# Nanobody substitutions against a PspA-associated domain-containing protein

The target is a PspA-associated domain-containing protein.

Target sequence: MIVRIFGDQQYRLDDDRHGPLNELDDAVVTAVERGDQAGYRERFDALLAFVRSNGTPLADDELIGSDVLLPPDDLTFDEAGREFNGEGLVPDPADA

Starting nanobody, numbered sequentially along its chain: EVQLVESGGGLVQAGGSLRLSCVASGIDISGTMTAWYRQPPGNERDWVATIFSSRTDSADSVKGRFTVSRDNAKNTLYLQMNSLEPEDTATYYCWDNKHRIWGQGTLVTVSS

Predicted structure:
């Protein structure tokens, strides 16, 4: 799975990381839907940290059709309400 | 029906300019993370540029030459391409991250 973080770079994540990534994405969606601003901040930071810690950075010329685009680190709670509302950013692993 | 429709592609000489449009129907792309990708002949799709809110990000290979923008009133994403080079030859696709939808593509050919 290829993940690009806005204003950062692309990372390759092994397929067995898809499930844990999707759980982190769902946790962010839940915090946003509940209006939990502190929970959102913590969970979105954890989502990006997971990608950076578990992913292998790829050069732009090696990256082909990023599977997932993630917002920047400084995404505000209000902005997240627009982006995460009702759906996560990570595709379900059911087809993987 | 939900779709993204790209237009504005064509044949242009090196050094020239084109503006691509991507009109969204059935979904609202204002405030979503939307992007341009391109697929050079015989290659896979490459990321070109992303717009989110009022922020933009672009690949190093197109920085300073390509500008992504959005007109929320028209539900339309734009890509202004300047100083075109032959290696910019590709089919350009619009992508909406929230709805996970591709457009059908518009072909850009840059001749030397």
């Amino acid at each position: 799975m290829i993940v690009r973080i806005f204003g950062d770079q692309q990372y390759r994540l092994d397929d067995d990381r898809h499930g844990p990534l999707n759980e982190l994405d769902d946790a962010v969606v839940t915090a946003v839907e509940r209006g939990d601003q502190a929970g959102y901040r913590e969970r979105f930071d954890a989502l990006l940290a997971f990608v950076r810690s578990n992913g292998t950075p790829l050069a732009d010329d090696e990256l082909i059709g990023s599977d997932v685009l993630l917002p920047p680190d400084d995404l505000t709670f209000d902005e997240a309400g627009r982006e995460f509302n009702g759906e996560g950013l990570v595709p379900d692993p059911a087809d993987a | 029906e939900v779709q993204l429709v790209e237009s504005g592609g064509g044949l242009v000489q090196a050094g020239g300019s084109l503006r691509l449009s991507c009109v969204a129907s059935g979904i609202d792309i204002s405030g979503t993370m939307t992007a341009w990708y391109r697929q050079p002949p015989g290659n896979e799709r490459d990321w070109v540029a992303t717009i989110f809110s009022s922020r933009t990000d672009s690949a190093d290979s197109v920085k300073g030459r390509f500008t992504v923008s959005r007109d929320n009133a028209k539900n339309t994403l734009y890509l202004q391409m300047n100083s075109l080079e032959p290696e910019d030859t590709a089919t350009y696709y619009c992508w909406d991250n929230k709805h996970r939808i591709w457009g059908q593509g518009t072909l850009v050919t840059v001749s030397s």

Every structure and every effect on binding described here is a computed prediction, not a measurement.

## Variant 1: M33W + T50K

In which direction does M33W + T50K move predicted binding?

Result: Sharply downward, and the starting design remains the incumbent. The binder's Met33 in CDR1 lies against target Phe6, Leu69, Leu70 and Pro71, while its Thr50 in CDR2 also touches Phe6. The variant yields no reliable bound structure to inspect. A bulky ring and a long charged chain may crowd this nonpolar patch, but their effects cannot be separated.

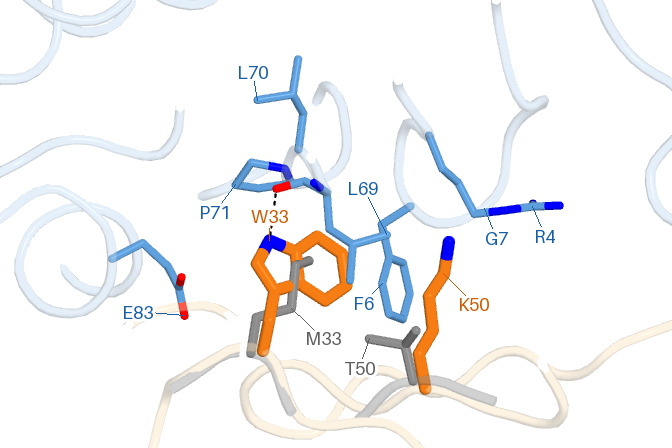
M33W + T50K near target Phe6, Leu69, Leu70 and Pro71, with old side chains gray, new ones orange and target residues blue. Here and below, any dashes link polar atoms that lie close in one sampled model; a bond that most other predictions lack is treated as absent in the text.

## Variant 2: K98G

Is K98G predicted to weaken the interaction?

Result: No, the modelled interaction tightens, and this variant becomes the incumbent. In CDR3, lysine and glycine alike only graze target Arg82, Glu83 and Asn85. Elsewhere, binder Thr32, Met33 and Thr50 gain packing on target Arg82, Glu83 and Leu69, respectively, although some contacts go, including binder Arg55's salt bridge to target Glu79. Removing the side chain may give the loop room to settle.

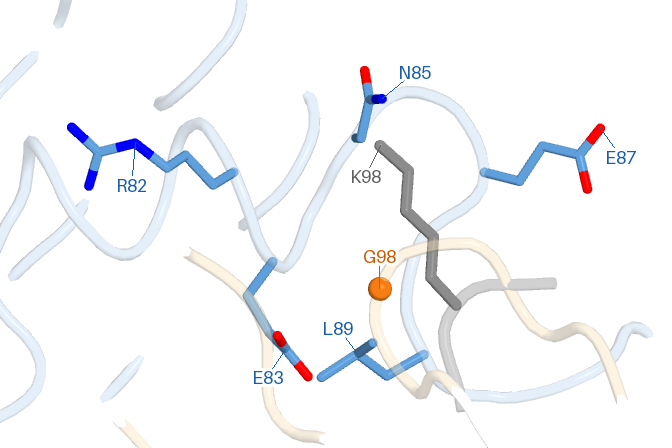
K98G beside target Arg82, Glu83 and Asn85.

## Variant 3: M33E + T50Q

How would M33E + T50Q change the binder's engagement with the target?

Result: It weakens predicted engagement. Binder Glu33 keeps the backbone hydrogen bond to target Glu83, but loses methionine's packing on Leu70 and Pro71 and brings a negative charge close to that same Glu83. Binder Gln50 touches target Phe6 but no longer Leu69. Lost nonpolar contact and charge repulsion are both plausible causes.

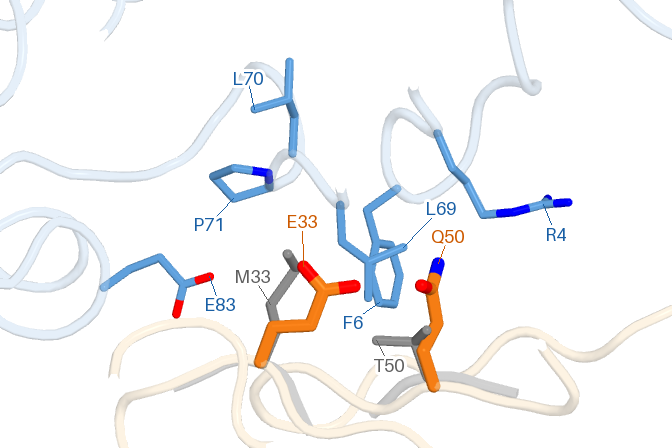
M33E + T50Q with target Phe6, Leu69, Leu70, Pro71 and Glu83.

## Variant 4: F52D + G98D

How does F52D + G98D change affinity for the target?

Result: It probably lowers it a great deal, with no dependable pose predicted. The binder's Phe52 in CDR2 rests on target Phe6, Pro72, Leu75 and Glu79, and its Gly98 sits near target Glu83. Aspartate offers little nonpolar surface, and both new charges would face an acidic neighbourhood. Either substitution could be responsible.

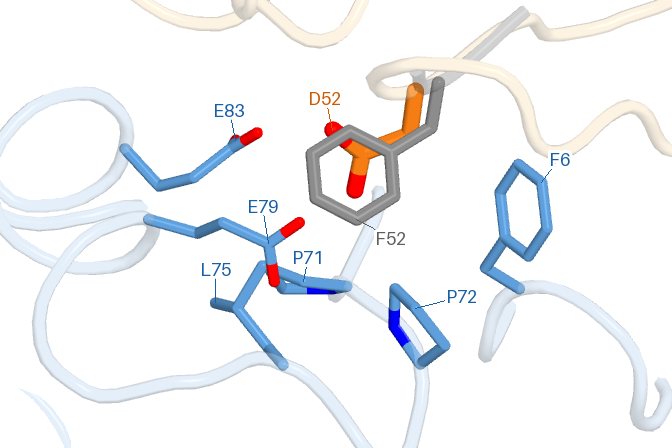
F52D with target Phe6, Pro72, Leu75 and Glu79.

## Variant 5: T32L + H99R

What does T32L + H99R do to affinity?

Result: It raises predicted affinity, and both substitutions are carried forward. Leu32 in CDR1 packs on target Arg82, as threonine did. In CDR3, histidine only brushed target Asn85, whereas Arg99 reaches the backbone of Arg82 with a hydrogen bond. Binder Asp28 and Ser30 also gain backbone hydrogen bonds to that arginine, and framework Tyr37 meets target Leu69. A fuller grip on Arg82 seems to outweigh a few lost contacts, though neither substitution can claim the gain alone.

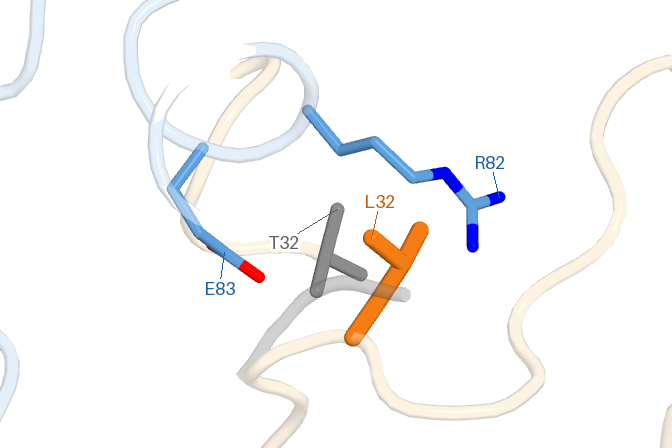
T32L beside target Arg82 and Glu83.

## Variant 6: R55P + G98D

How does R55P + G98D stack up against the incumbent?

Result: Far behind it in predicted binding. Proline at CDR2 position 55 still touches target Phe6 but cannot make arginine's salt bridge to Asp74. Binder Asp98 makes only glancing contacts, and framework Tyr37 and Trp47 come away from target Leu69. The missing bridge, stiffer loops and an acid near target Glu83 may all contribute.

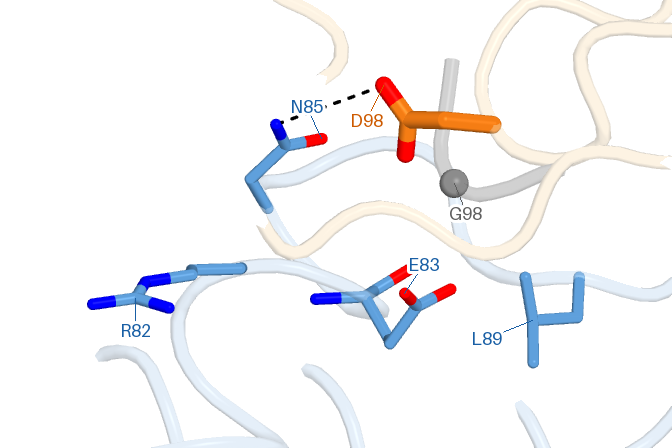
G98D near target Arg82, Glu83, Asn85 and Leu89.

## Variant 7: D28W + T50V

Which way does predicted binding go with D28W + T50V?

Result: Downward. Binder Asp28 in CDR1 has a backbone hydrogen bond to target Arg82, while Trp28 finds no lasting contact, and the bond from binder Ser30 disappears too. Val50 touches target Phe6 as threonine does, yet binder Asp57 loses its hold on target Phe6 and Gly7. Both loops appear disturbed, so the cost cannot be assigned to one.

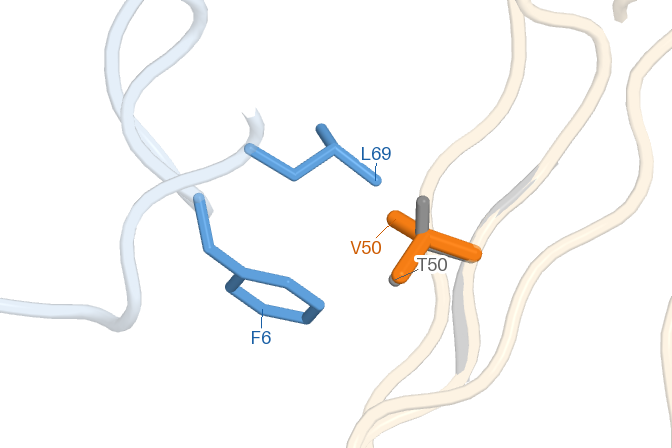
T50V with target Phe6 and Leu69.

## Variant 8: R100W

Is R100W expected to weaken the interaction?

Result: Yes, it weakens the modelled interaction. Arg100 in CDR3 forms a salt bridge with target Glu87, hydrogen-bonds to the backbone of Gly88 and packs on Pro91. Tryptophan spreads across target Leu89, Val90 and Pro91 but makes neither polar contact. The extra packing apparently does not repay their loss.

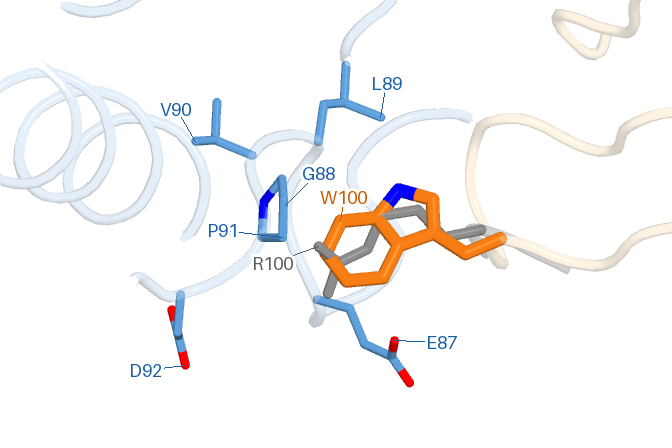
R100W along the target loop from Glu87 to Asp92.

## Variant 9: L32D + R100L

What would L32D + R100L do to engagement with the target?

Result: It greatly weakens predicted engagement. Binder Asp32 trades leucine's packing on target Arg82 for a salt bridge, but binder Leu100 merely skims target Glu87 and Gly88, giving up arginine's polar contacts and its packing on Pro91. The binder also loses Asp28's bond to target Arg82 and its framework packing on Leu69. The new bridge does not rescue the pair, although Asp32 is untested alone.

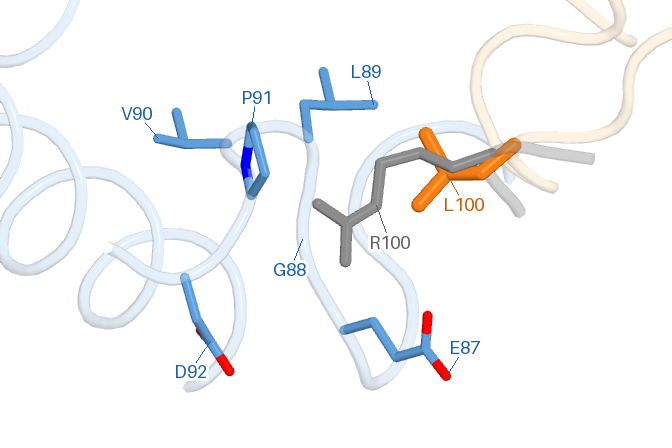
R100L with target Glu87, Gly88 and Pro91.

## Variant 10: T56D

How does T56D affect affinity for the target?

Result: It probably leaves it unchanged, so the incumbent keeps Thr56. Threonine and aspartate at this CDR2 position both make only fleeting contact with target Phe6. The side chain seems peripheral enough that an added charge matters little.

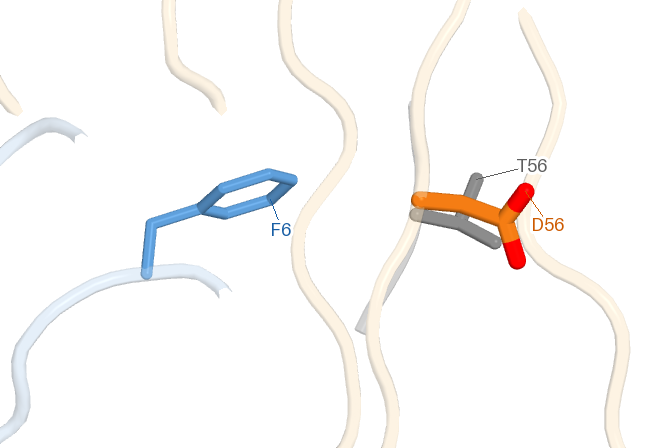
T56D near target Phe6.

## Variant 11: G98R

What happens to affinity with G98R?

Result: Predicted affinity falls steeply. Where glycine hardly meets the target, binder Arg98 adds a hydrogen bond to the backbone of target Arg82. However, binder Asp28 loses its bond to that residue, and Tyr37 and Trp47 lose their packing on target Leu69. Together with the lysine and aspartate designs, this suggests that a charged side chain here unsettles the wider fit, whether through bulk or the loss of glycine's flexibility.

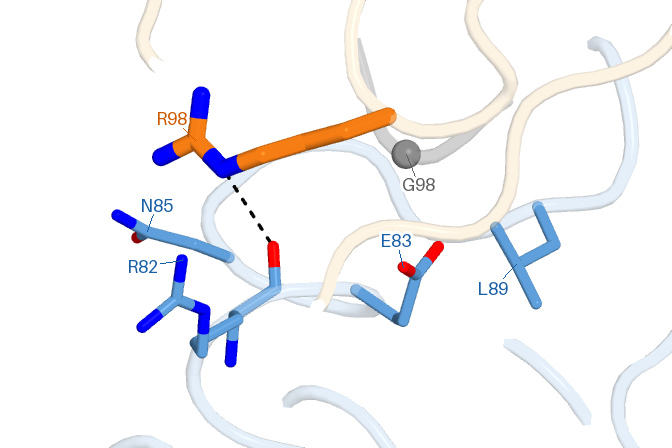
G98R beside target Arg82, Glu83, Asn85 and Leu89.

## Variant 12: R55K + R100P

How does R55K + R100P compare with the incumbent on binding?

Result: It is predicted to fall far behind. Binder Lys55 preserves both the packing on target Phe6 and the salt bridge to Asp74. Binder Pro100 retains none of arginine's contacts with target Glu87, Gly88 and Pro91, and neighbouring Arg99 loses its bond to target Arg82. The contacts point toward proline, which can distort a loop, but the pairing leaves that unproven.

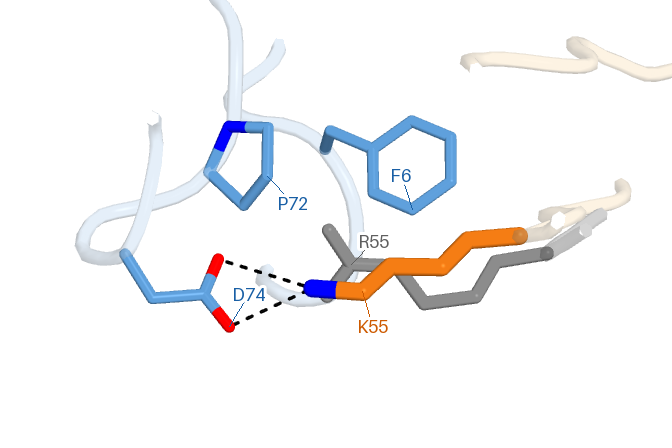
R55K with target Phe6, Pro72 and Asp74.

## Variant 13: D57L + W95F

In which direction does D57L + W95F shift predicted binding?

Result: Steeply downward. Leu57 in CDR2 still packs on target Phe6 but lacks the carboxylate that hydrogen-bonds to the backbone of Gly7. At the base of CDR3, Trp95 just reaches target Leu69, and the smaller phenylalanine makes no consistent contact. Binder Tyr37 and Trp47 also leave target Leu69, and Met33 leaves Leu70. A lost polar anchor and looser central packing could each play a part.

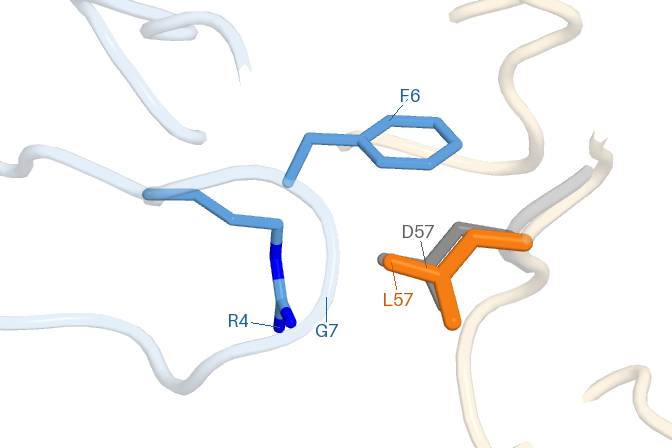
D57L near target Arg4, Phe6 and Gly7.

## Variant 14: I27V

Does I27V weaken the predicted interaction?

Result: No, it is essentially unaffected, and the incumbent retains Ile27. Neither residue at this CDR1 position keeps up any contact with the target, which probably explains why trimming one carbon makes so little difference.

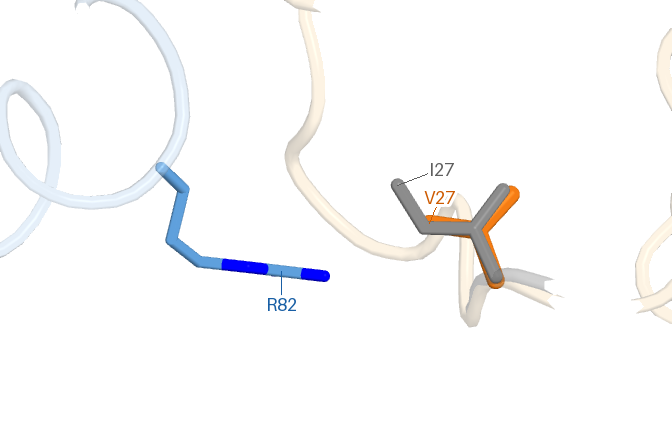
I27V with target Arg82.

## Variant 15: M33Y

How would M33Y alter engagement with the target?

Result: It weakens predicted engagement. Binder Tyr33 keeps methionine's packing on target Phe6, Leu69, Leu70 and Pro71 and the backbone bond to Glu83, and even adds a hydrogen bond to the backbone of Leu70. The contacts do not explain the decline. A flexible methionine may simply fit this patch better than a rigid ring.

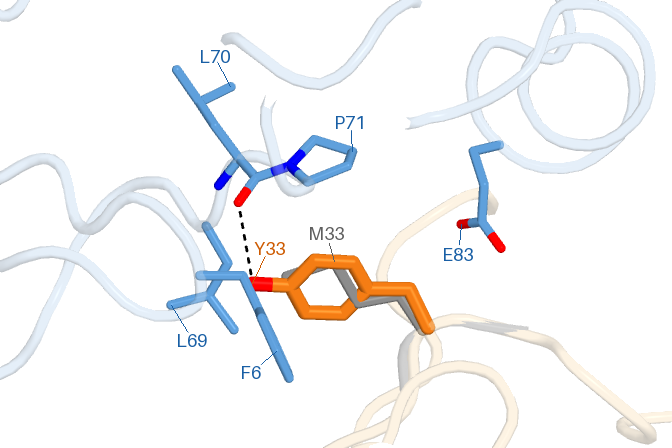
M33Y among target Phe6, Leu69, Leu70, Pro71 and Glu83.

## Variant 16: T34M + F52L

How does T34M + F52L change affinity?

Result: It probably raises it, and the pair joins the incumbent. Binder Leu52 covers the same target residues as phenylalanine: Phe6, Pro72 and Leu75. Position 34 in CDR1 has no sustained target contact before or after. The contacts leave the gain unexplained; leucine might sit more comfortably, or methionine might support the loop from within.

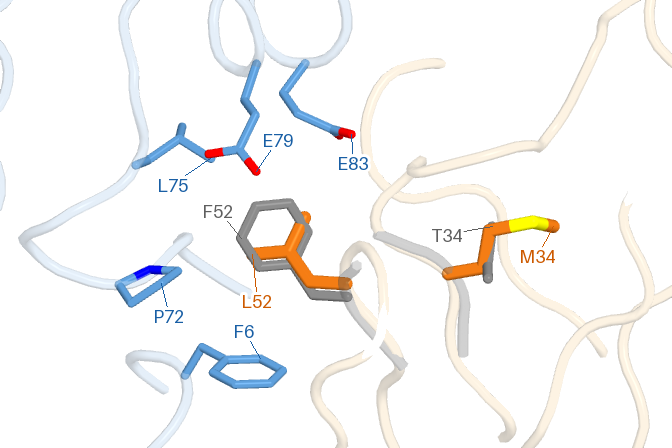
T34M + F52L with target Phe6, Pro72 and Leu75.

## Variant 17: S53R

What does S53R do to affinity for the target?

Result: It leaves predicted affinity about the same, so Ser53 stays. Serine in CDR2 only brushes target Glu79, while arginine forms a salt bridge with it. The attraction may be offset by the cost of shedding water and pinning down a long side chain.

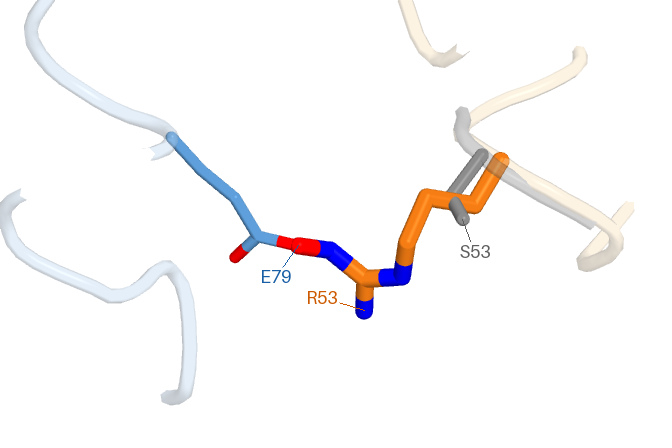
S53R beside target Glu79.

## What this target wants from a binder

The best design is variant 16, which carries T32L + T34M + F52L + K98G + H99R. It has a confidently modelled interface and is predicted to bind far better than the starting nanobody.

Final sequence: EVQLVESGGGLVQAGGSLRLSCVASGIDISGLMMAWYRQPPGNERDWVATILSSRTDSADSVKGRFTVSRDNAKNTLYLQMNSLEPEDTATYYCWDNGRRIWGQGTLVTVSS

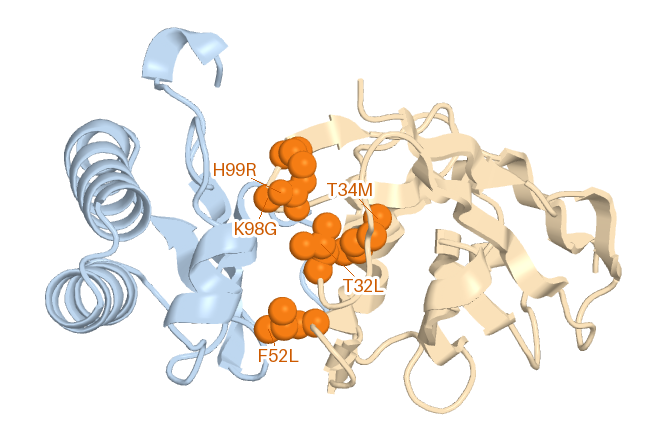
The final complex, with the target pale blue, the binder pale orange and side chains that differ from the start as orange spheres.

The predictions favor nonpolar cover for the target surface formed by Phe6, Leu69, Leu70, Pro71, Pro72 and Leu75. The binder supplies it with flexible Met33, Leu52 (adopted together with Met34), small Thr50, and framework Tyr37 and Trp47. Several of the largest predicted losses coincide with those two framework rings leaving target Leu69.

Around this centre, the predictions favor polar anchors. Binder Asp28, Ser30 and Arg99 hydrogen-bond to target Arg82 while Leu32 packs on it. Binder Arg55 pairs with target Asp74, and Asp57 and Asn97 bond to the backbone of target Gly7 and Leu69, respectively. Arginine is preferred at binder position 100, although only its packing on target Pro91 persists in the final model. Glycine is the best residue tried at 98, while positions 27, 53 and 56 tolerate the substitutions tested.

The predictions argue against tyrosine at binder position 33, long charged side chains at 98 and tryptophan at 100. Paired substitutions also cast doubt on acids at 33, 52 or 98, prolines at 55 or 100, and leucine at 57 or 100. An added hydrogen bond or salt bridge is not enough by itself to improve predicted binding, especially when existing packing is lost.